Binding LYR motif-containing protein 2 with a minibinder

A lone tryptophan sits on a helix of the target, LYR motif-containing protein 2 from Kickxellaceae, in a site that mixes methionines with charged side chains. What should a 71-residue minibinder set against such a surface?

Target sequence: MHCTLRLATIAATKPPPLSFQQFIQRGKVIAMYRKYMRLTKRIPDKNDKREMRQWIRGDFDRYRSETDAQKIEVLLAQATRQYKEMESGMFSML

Starting binder: NSNSGSRSLIMKFFLAIKVLNYYLFSIEYMSKEEIRKEIRSGLSKFFSKEEVEKVMEYESVEDMIKAVLSL

Backbone model:
């Protein structure tokens, strides 16, 4: 049957001290990062594309060490606004 | 400078947006001197030293953005 459930119950019952909201927030950050990577595919020059991706990655890495959930939400909103500006401007040039 | 002369409008626009967002959103984590150093470093990957210094001579972010778009 399901012996693992009984062993987990016996194993001292210490749940991990993690916020499920922090887990969801991490998923949002990763999703936004992926949107930037998709957006930068439109840069025609290979070197420019690589350097812009490195710049964006640096921004996300610099903020990823942030542990304050409210600060992360602010940073995520800022990244989303920047994305929308870049996306909108890119389409107006096509 | 052949690199700056052939730069796509998409790329110039992305660079201008990066400059803008550094000033708007990085001030909580960085001093103005640090922000300007990061912008100079980032633009130097794409433009000549002379072109970057032309941008960095401006104090206001609005003027810097106009300068980037004109490169």
């Amino acid at each position: 049957m399901h012996c693992t459930l009984r062993l987990a119950t016996i194993a001292a019952t210490k749940p991990p001290p993690l916020s499920f909201q922090q887990f969801i927030q991490r998923g949002k950050v990763i999703a936004m990062y992926r949107k930037y990577m998709r957006l930068t595919k439109r840069i025609p020059d290979k070197n420019d594309k690589r350097e812009m991706r490195q710049w964006i990655r640096g921004d996300f890495d610099r903020y990823r060490s942030e542990t304050d959930a409210q600060k992360i939400e602010v940073l995520l909103a800022q990244a989303t606004r920047q994305y929308k500006e870049m996306e909108s401007g890119m389409f107006s040039m096509l | 400078n052949s690199n700056s002369g052939s730069r796509s409008l998409i790329m110039k626009f992305f660079l201008a947006i990066k400059v803008l967002n550094y000033y708007l959103f990085s001030i909580e984590y960085m001093s103005k001197e640090e922000i300007r150093k990061e912008i100079r470093s980032g633009l130097s990957k794409f433009f000549s030293k002379e072109e970057v210094e032309k941008v960095m001579e401006y104090e206001s972010v609005e003027d810097m953005i106009k300068a980037v778009l004109s490169l």

Nothing here is measured; every structure and outcome is a model's prediction. Each variant is made from, and compared with, the best design so far, called the baseline. All swaps are in the binder.

1. Problem: Would F14R bind the target better or worse than the baseline? Solution: Far worse, by prediction. Phe14, on the binder's first helix, nestles among the target's Leu39, Ile43, Met86 and Met90. With arginine there is no reliable bound pose, probably because this greasy patch offers nothing to offset a buried charge.

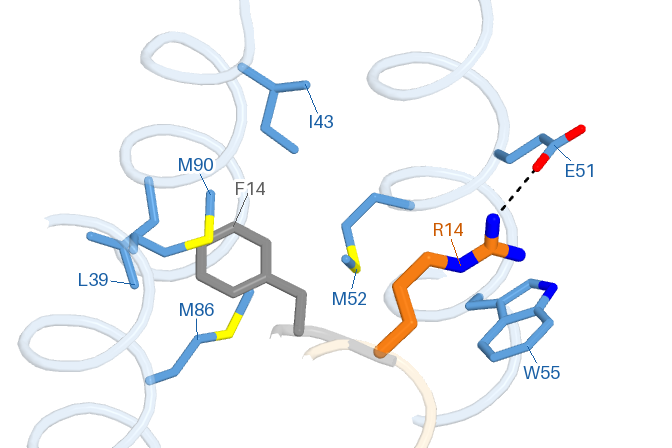
F14R near target Leu39, Ile43, Met86 and Met90, with the old side chain gray, the new one orange and target residues blue. These views use one predicted model apiece and draw its polar contacts as dashes; the discussion ignores those that don't recur across predictions.

2. Problem: Is the S26A variant a better binder than the baseline? Solution: No, it is predicted to be poorer. Ser26, on the binder's first helix, has no lasting contact with the target, yet removing its hydroxyl leaves the docking uncertain. The contacts do not explain this.

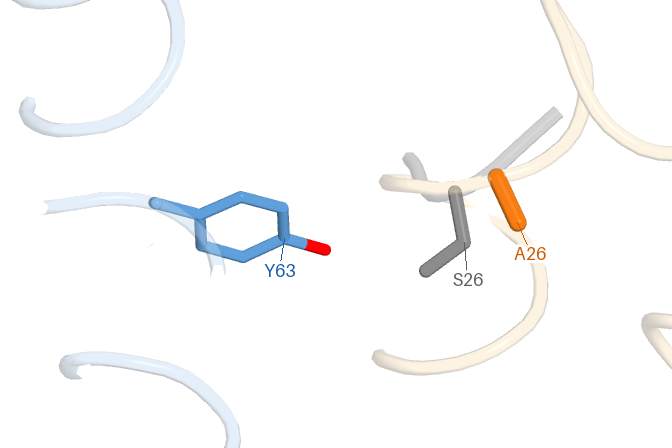
S26A, overlaid on the baseline pose, with target Tyr63.

3. Problem: Might G42F bind more poorly? Solution: Yes, poorer binding is expected. Gly42, on the binder's second helix, only grazes target Trp55, and the variant cannot be placed with confidence. There may be too little room for a ring where glycine has just a hydrogen.

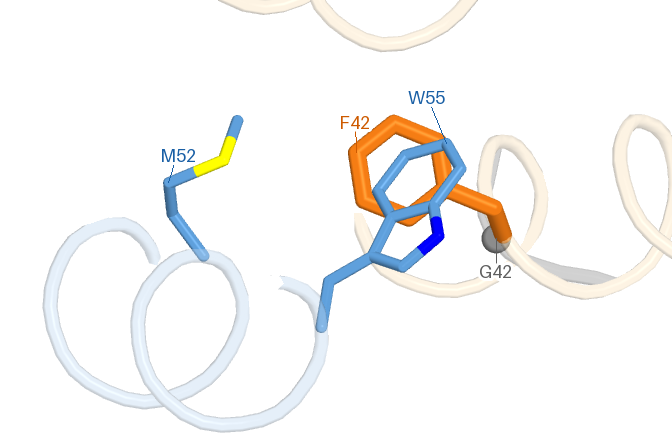
G42F, overlaid on the baseline pose, with target Met52 and Trp55.

4. Problem: With K18P/F25D, would the complex be more or less stable? Solution: Much less stable, as modelled. On the binder's first helix, Lys18 lies against target Met52, Trp55 and Met86 and forms a salt bridge with Asp59, while binder Phe25 rests on target Gln78. No dependable pose survives. Proline cannot make that bridge and tends to break helices, and aspartate cannot pack like a ring, so either swap could be responsible.

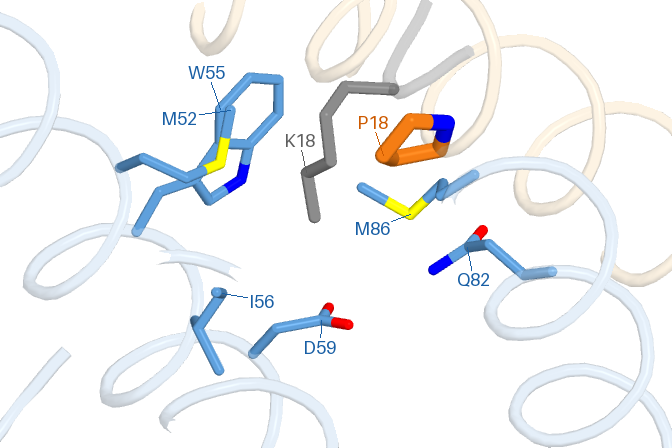
K18P with target Met52, Trp55, Asp59 and Met86.

5. Problem: Does M11R/E28K reduce affinity? Solution: Yes, predicted affinity falls sharply. Both positions lie on the binder's first helix, where Met11 touches target Ile43, Asp48 and Met52, and Glu28 has no regular partner across the interface. The variant's placement is unclear. Arginine may suit that partly nonpolar spot badly, though its effect cannot be separated from the charge reversal at position 28.

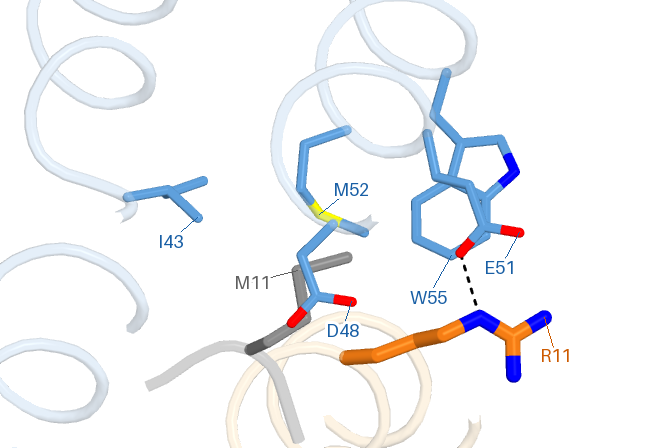
M11R with target Ile43, Asp48 and Met52.

6. Problem: Imagine changing only Y29D. How would affinity compare? Solution: Computed affinity is lower. Tyr29, at the end of the binder's first helix, makes no consistent target contact in this baseline, and the variant has no clear pose. No lost contact accounts for the drop, although a short, charged side chain may be ill suited here.

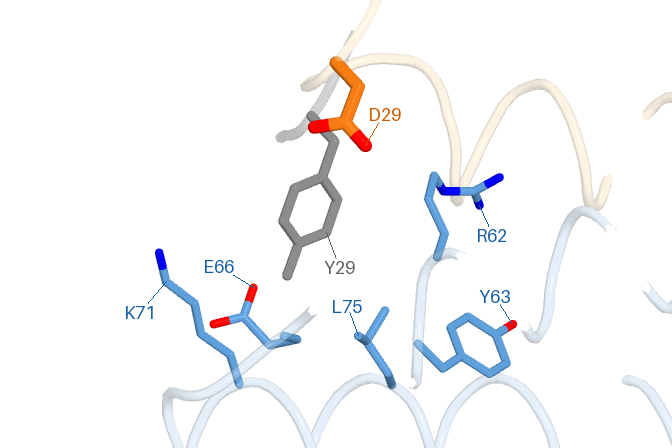
Y29D with target Arg62, Tyr63, Glu66, Lys71 and Leu75.

7. Problem: Would S8I bind better or worse? Solution: Much worse, the model predicts. Ser8, in the loop before the binder's first helix, sits against target Pro44. Isoleucine yields no trustworthy pose, perhaps because the entry to the helix needs a small or polar residue.

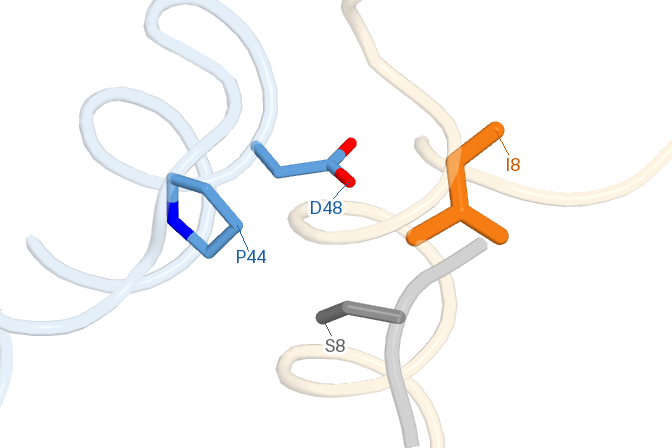
S8I, overlaid on the baseline pose, with target Pro44 and Asp48.

8. Problem: Does N21Q make a better binder? Solution: No, a poorer one is predicted. Asn21, on the binder's first helix, touches target Gln82 and hydrogen bonds to Glu85. Glutamine keeps the amide, but the docking becomes doubtful, which suggests that one extra carbon carries the amide out of position.

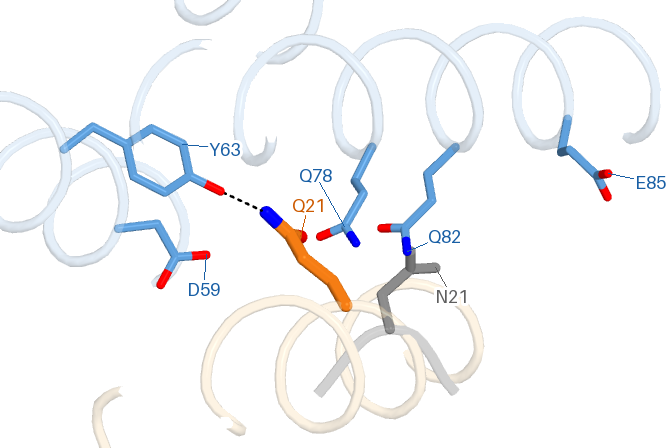
N21Q with target Gln78, Gln82 and Glu85.

9. Problem: Might F14T/K18N bind more poorly? Solution: Yes, far poorer binding is expected. Threonine is probably too small to replace binder Phe14 in its hydrophobic patch, and asparagine lacks the reach and charge that pair binder Lys18 with target Asp59. No convincing complex forms, and each swap's share of the loss is unknown.

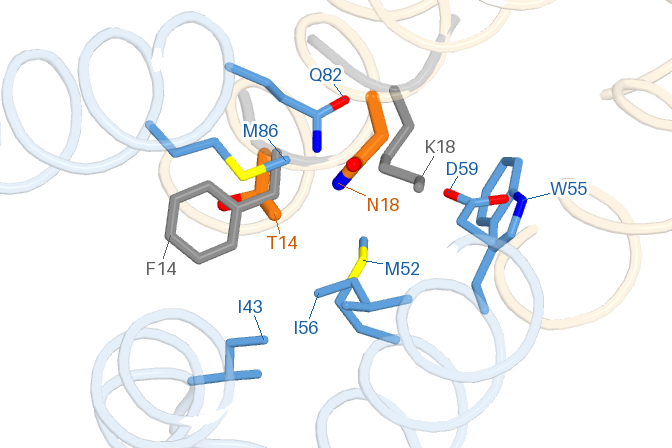
F14T/K18N, overlaid on the baseline pose, with target Ile43, Trp55, Asp59 and Met86.

10. Problem: If L43Y goes in, is the complex more or less stable? Solution: Less stable, by prediction. Leu43, on the binder's second helix, only brushes target Trp55, and tyrosine leaves the pose unsettled. The larger ring may disturb the binder's own packing.

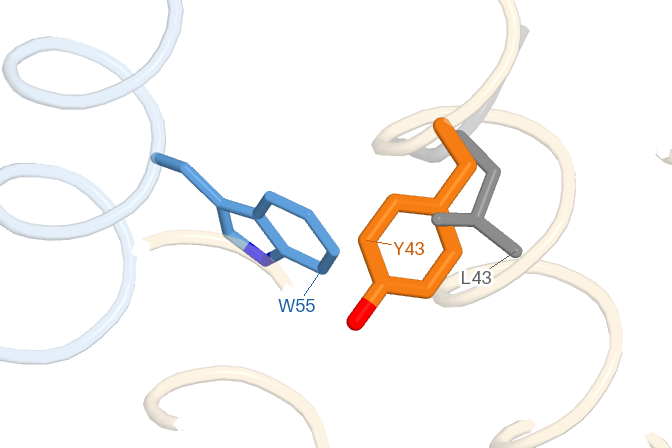
L43Y, overlaid on the baseline pose, with target Trp55.

11. Problem: Does I17D/L43V reduce affinity? Solution: Yes, modelled affinity drops steeply. Ile17, on the binder's first helix, lies against target Gln82, Glu85 and Met86, and the variant lacks a reliable pose. Aspartate would remove nonpolar surface and face a like charge in Glu85, but the valine on the second helix may also contribute.

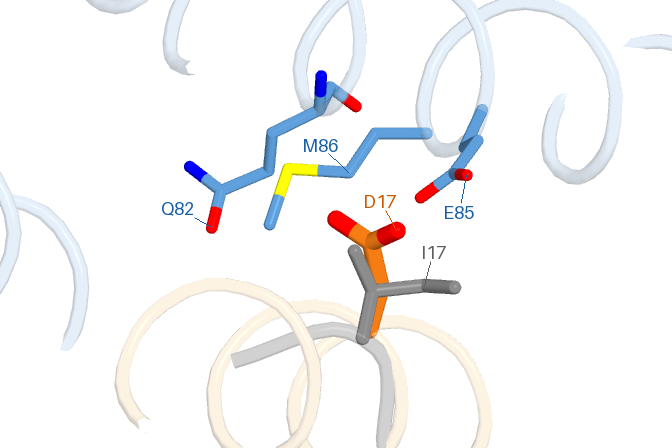
I17D, overlaid on the baseline pose, with target Gln82, Glu85 and Met86.

12. Problem: Suppose the only difference is M11L. How does affinity compare? Solution: Predicted affinity is much higher, and this variant becomes the baseline. Binder Met11 touches target Ile43, Asp48 and Met52, whereas leucine keeps only Asp48. Elsewhere, binder Leu9 now meets target Met93. These contacts hardly explain so large a gain, though leucine, uncharged and less flexible than methionine, may help seat the helix.

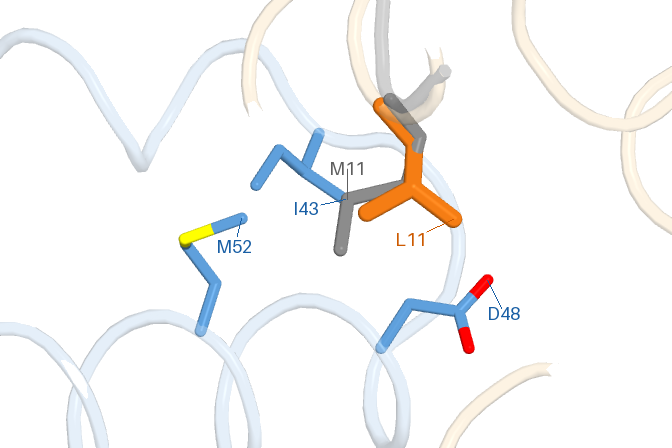
M11L with target Ile43, Asp48 and Met52.

13. Problem: Would Y22S bind better or worse than this baseline? Solution: Far worse, as computed. Tyr22, on the binder's first helix, both presses against target Trp55 and hydrogen bonds to it, while serine holds no stable contact. Binder Leu11 and Phe14 pick up target Met52, but binder Phe14, Lys18 and Lys45 lose target Leu39, Met52 and Glu51, respectively. The tyrosine therefore seems to help position the wider interface.

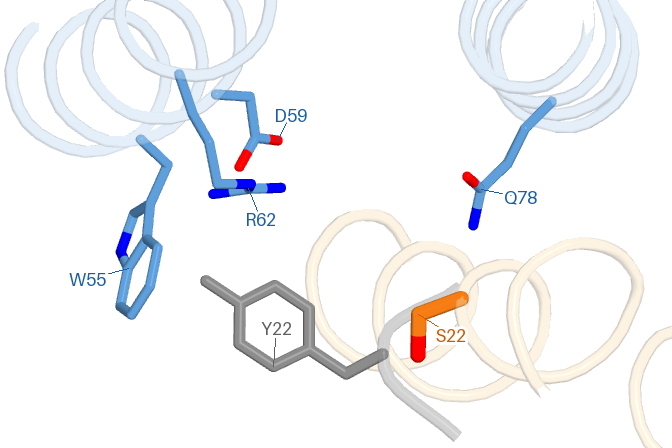
Y22S with target Trp55, Asp59 and Arg62.

14. Problem: Is the F14L version a better binder? Solution: No, it is predicted to be much poorer. Binder Phe14 still contacts target Leu39, Ile43, Met86 and Met90 in the baseline, and leucine gives no secure pose. Being hydrophobic is apparently not enough, and the ring's size and flat shape probably matter too.

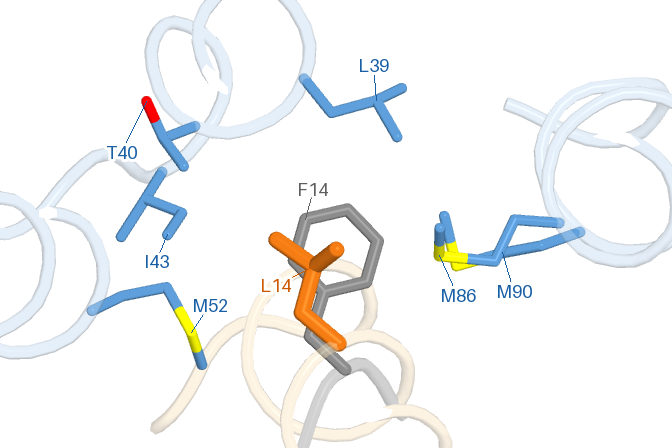
F14L with target Leu39, Ile43, Met86 and Met90.

15. Problem: Might Y29F bind more poorly? Solution: No, better binding is expected, and the swap joins M11L in the baseline. Binder Tyr29 by now touches target Leu75, and phenylalanine extends that contact to Lys71 and Val74. Shedding the hydroxyl may let the ring settle on this largely nonpolar surface, which would also fit aspartate's poor showing.

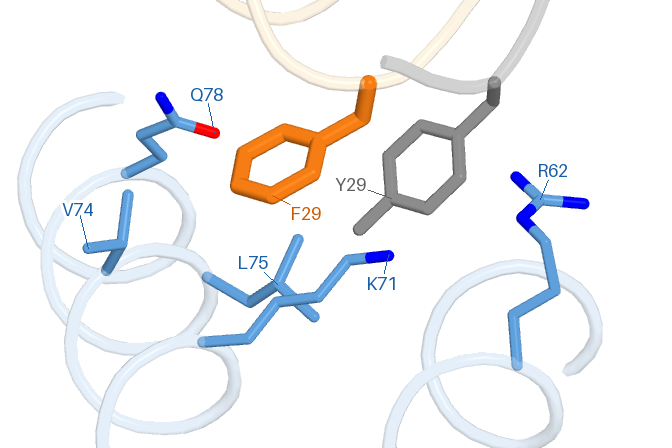
Y29F with target Lys71, Val74 and Leu75.

16. Problem: With F13W/L20K, would the complex be more or less stable? Solution: More stable, as modelled, and both first-helix swaps are kept. Binder Trp13 retains phenylalanine's contacts with target Met86, Gly89 and Met93, and its ring NH allows hydrogen bonding to the backbone of Glu85 and Met86. Binder Leu20 has no steady target partner, whereas lysine forms a salt bridge with target Glu85. Binder Ile10 also reaches target Arg42. Either swap, or both, could supply the gain.

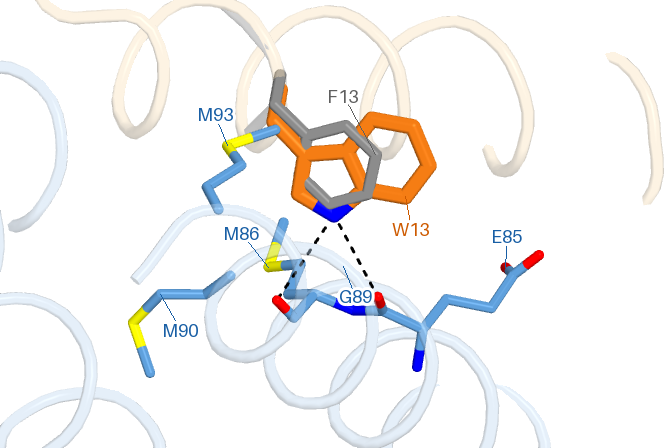
F13W with target Glu85, Met86, Gly89 and Met93.

The best design overall carries M11L/F13W/L20K/Y29F. It is predicted to bind far better than the start, with a confidently modelled interface.

Final binder: NSNSGSRSLILKWFLAIKVKNYYLFSIEFMSKEEIRKEIRSGLSKFFSKEEVEKVMEYESVEDMIKAVLSL

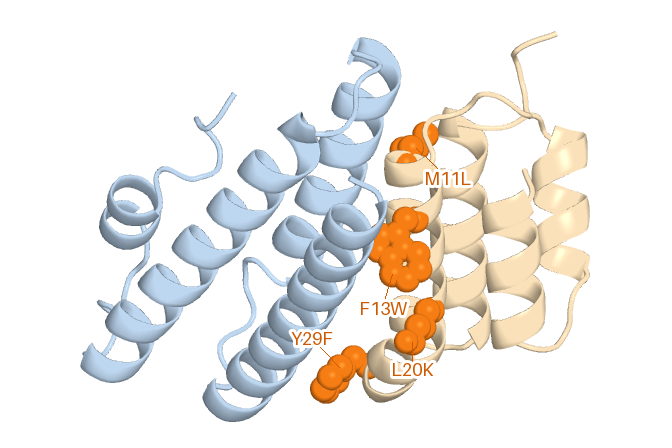
The whole final complex, with the target pale blue, the binder pale orange and side chains that differ from the start as orange spheres.

What, then, does this target want? The predictions favor an interface carried mainly by the binder's first helix, with Phe14 in the target's Leu39, Ile43, Met86 and Met90 patch and Tyr22 against target Trp55. They prefer leucine at binder position 11, a nonpolar ring at 29, serine at 8 and the short amide of asparagine at 21.

On the weaker evidence of paired swaps, they also favor binder Trp13 and Ile17 beside target Met86, and lysines at 18 and 20 to pair with target Asp59 and Glu85. Binder Arg7, Leu15 and Phe46 add contacts around target Asp48, Met52 and Trp55, but are never varied.

The predictions argue against shrinking the rings at binder positions 14 and 22, placing charge at 14 or 29, adding bulk at 8, 42 or 43, and trading serine for alanine at 26. Less certainly, they also disfavor proline at 18 and charge at 11, 17 or 25.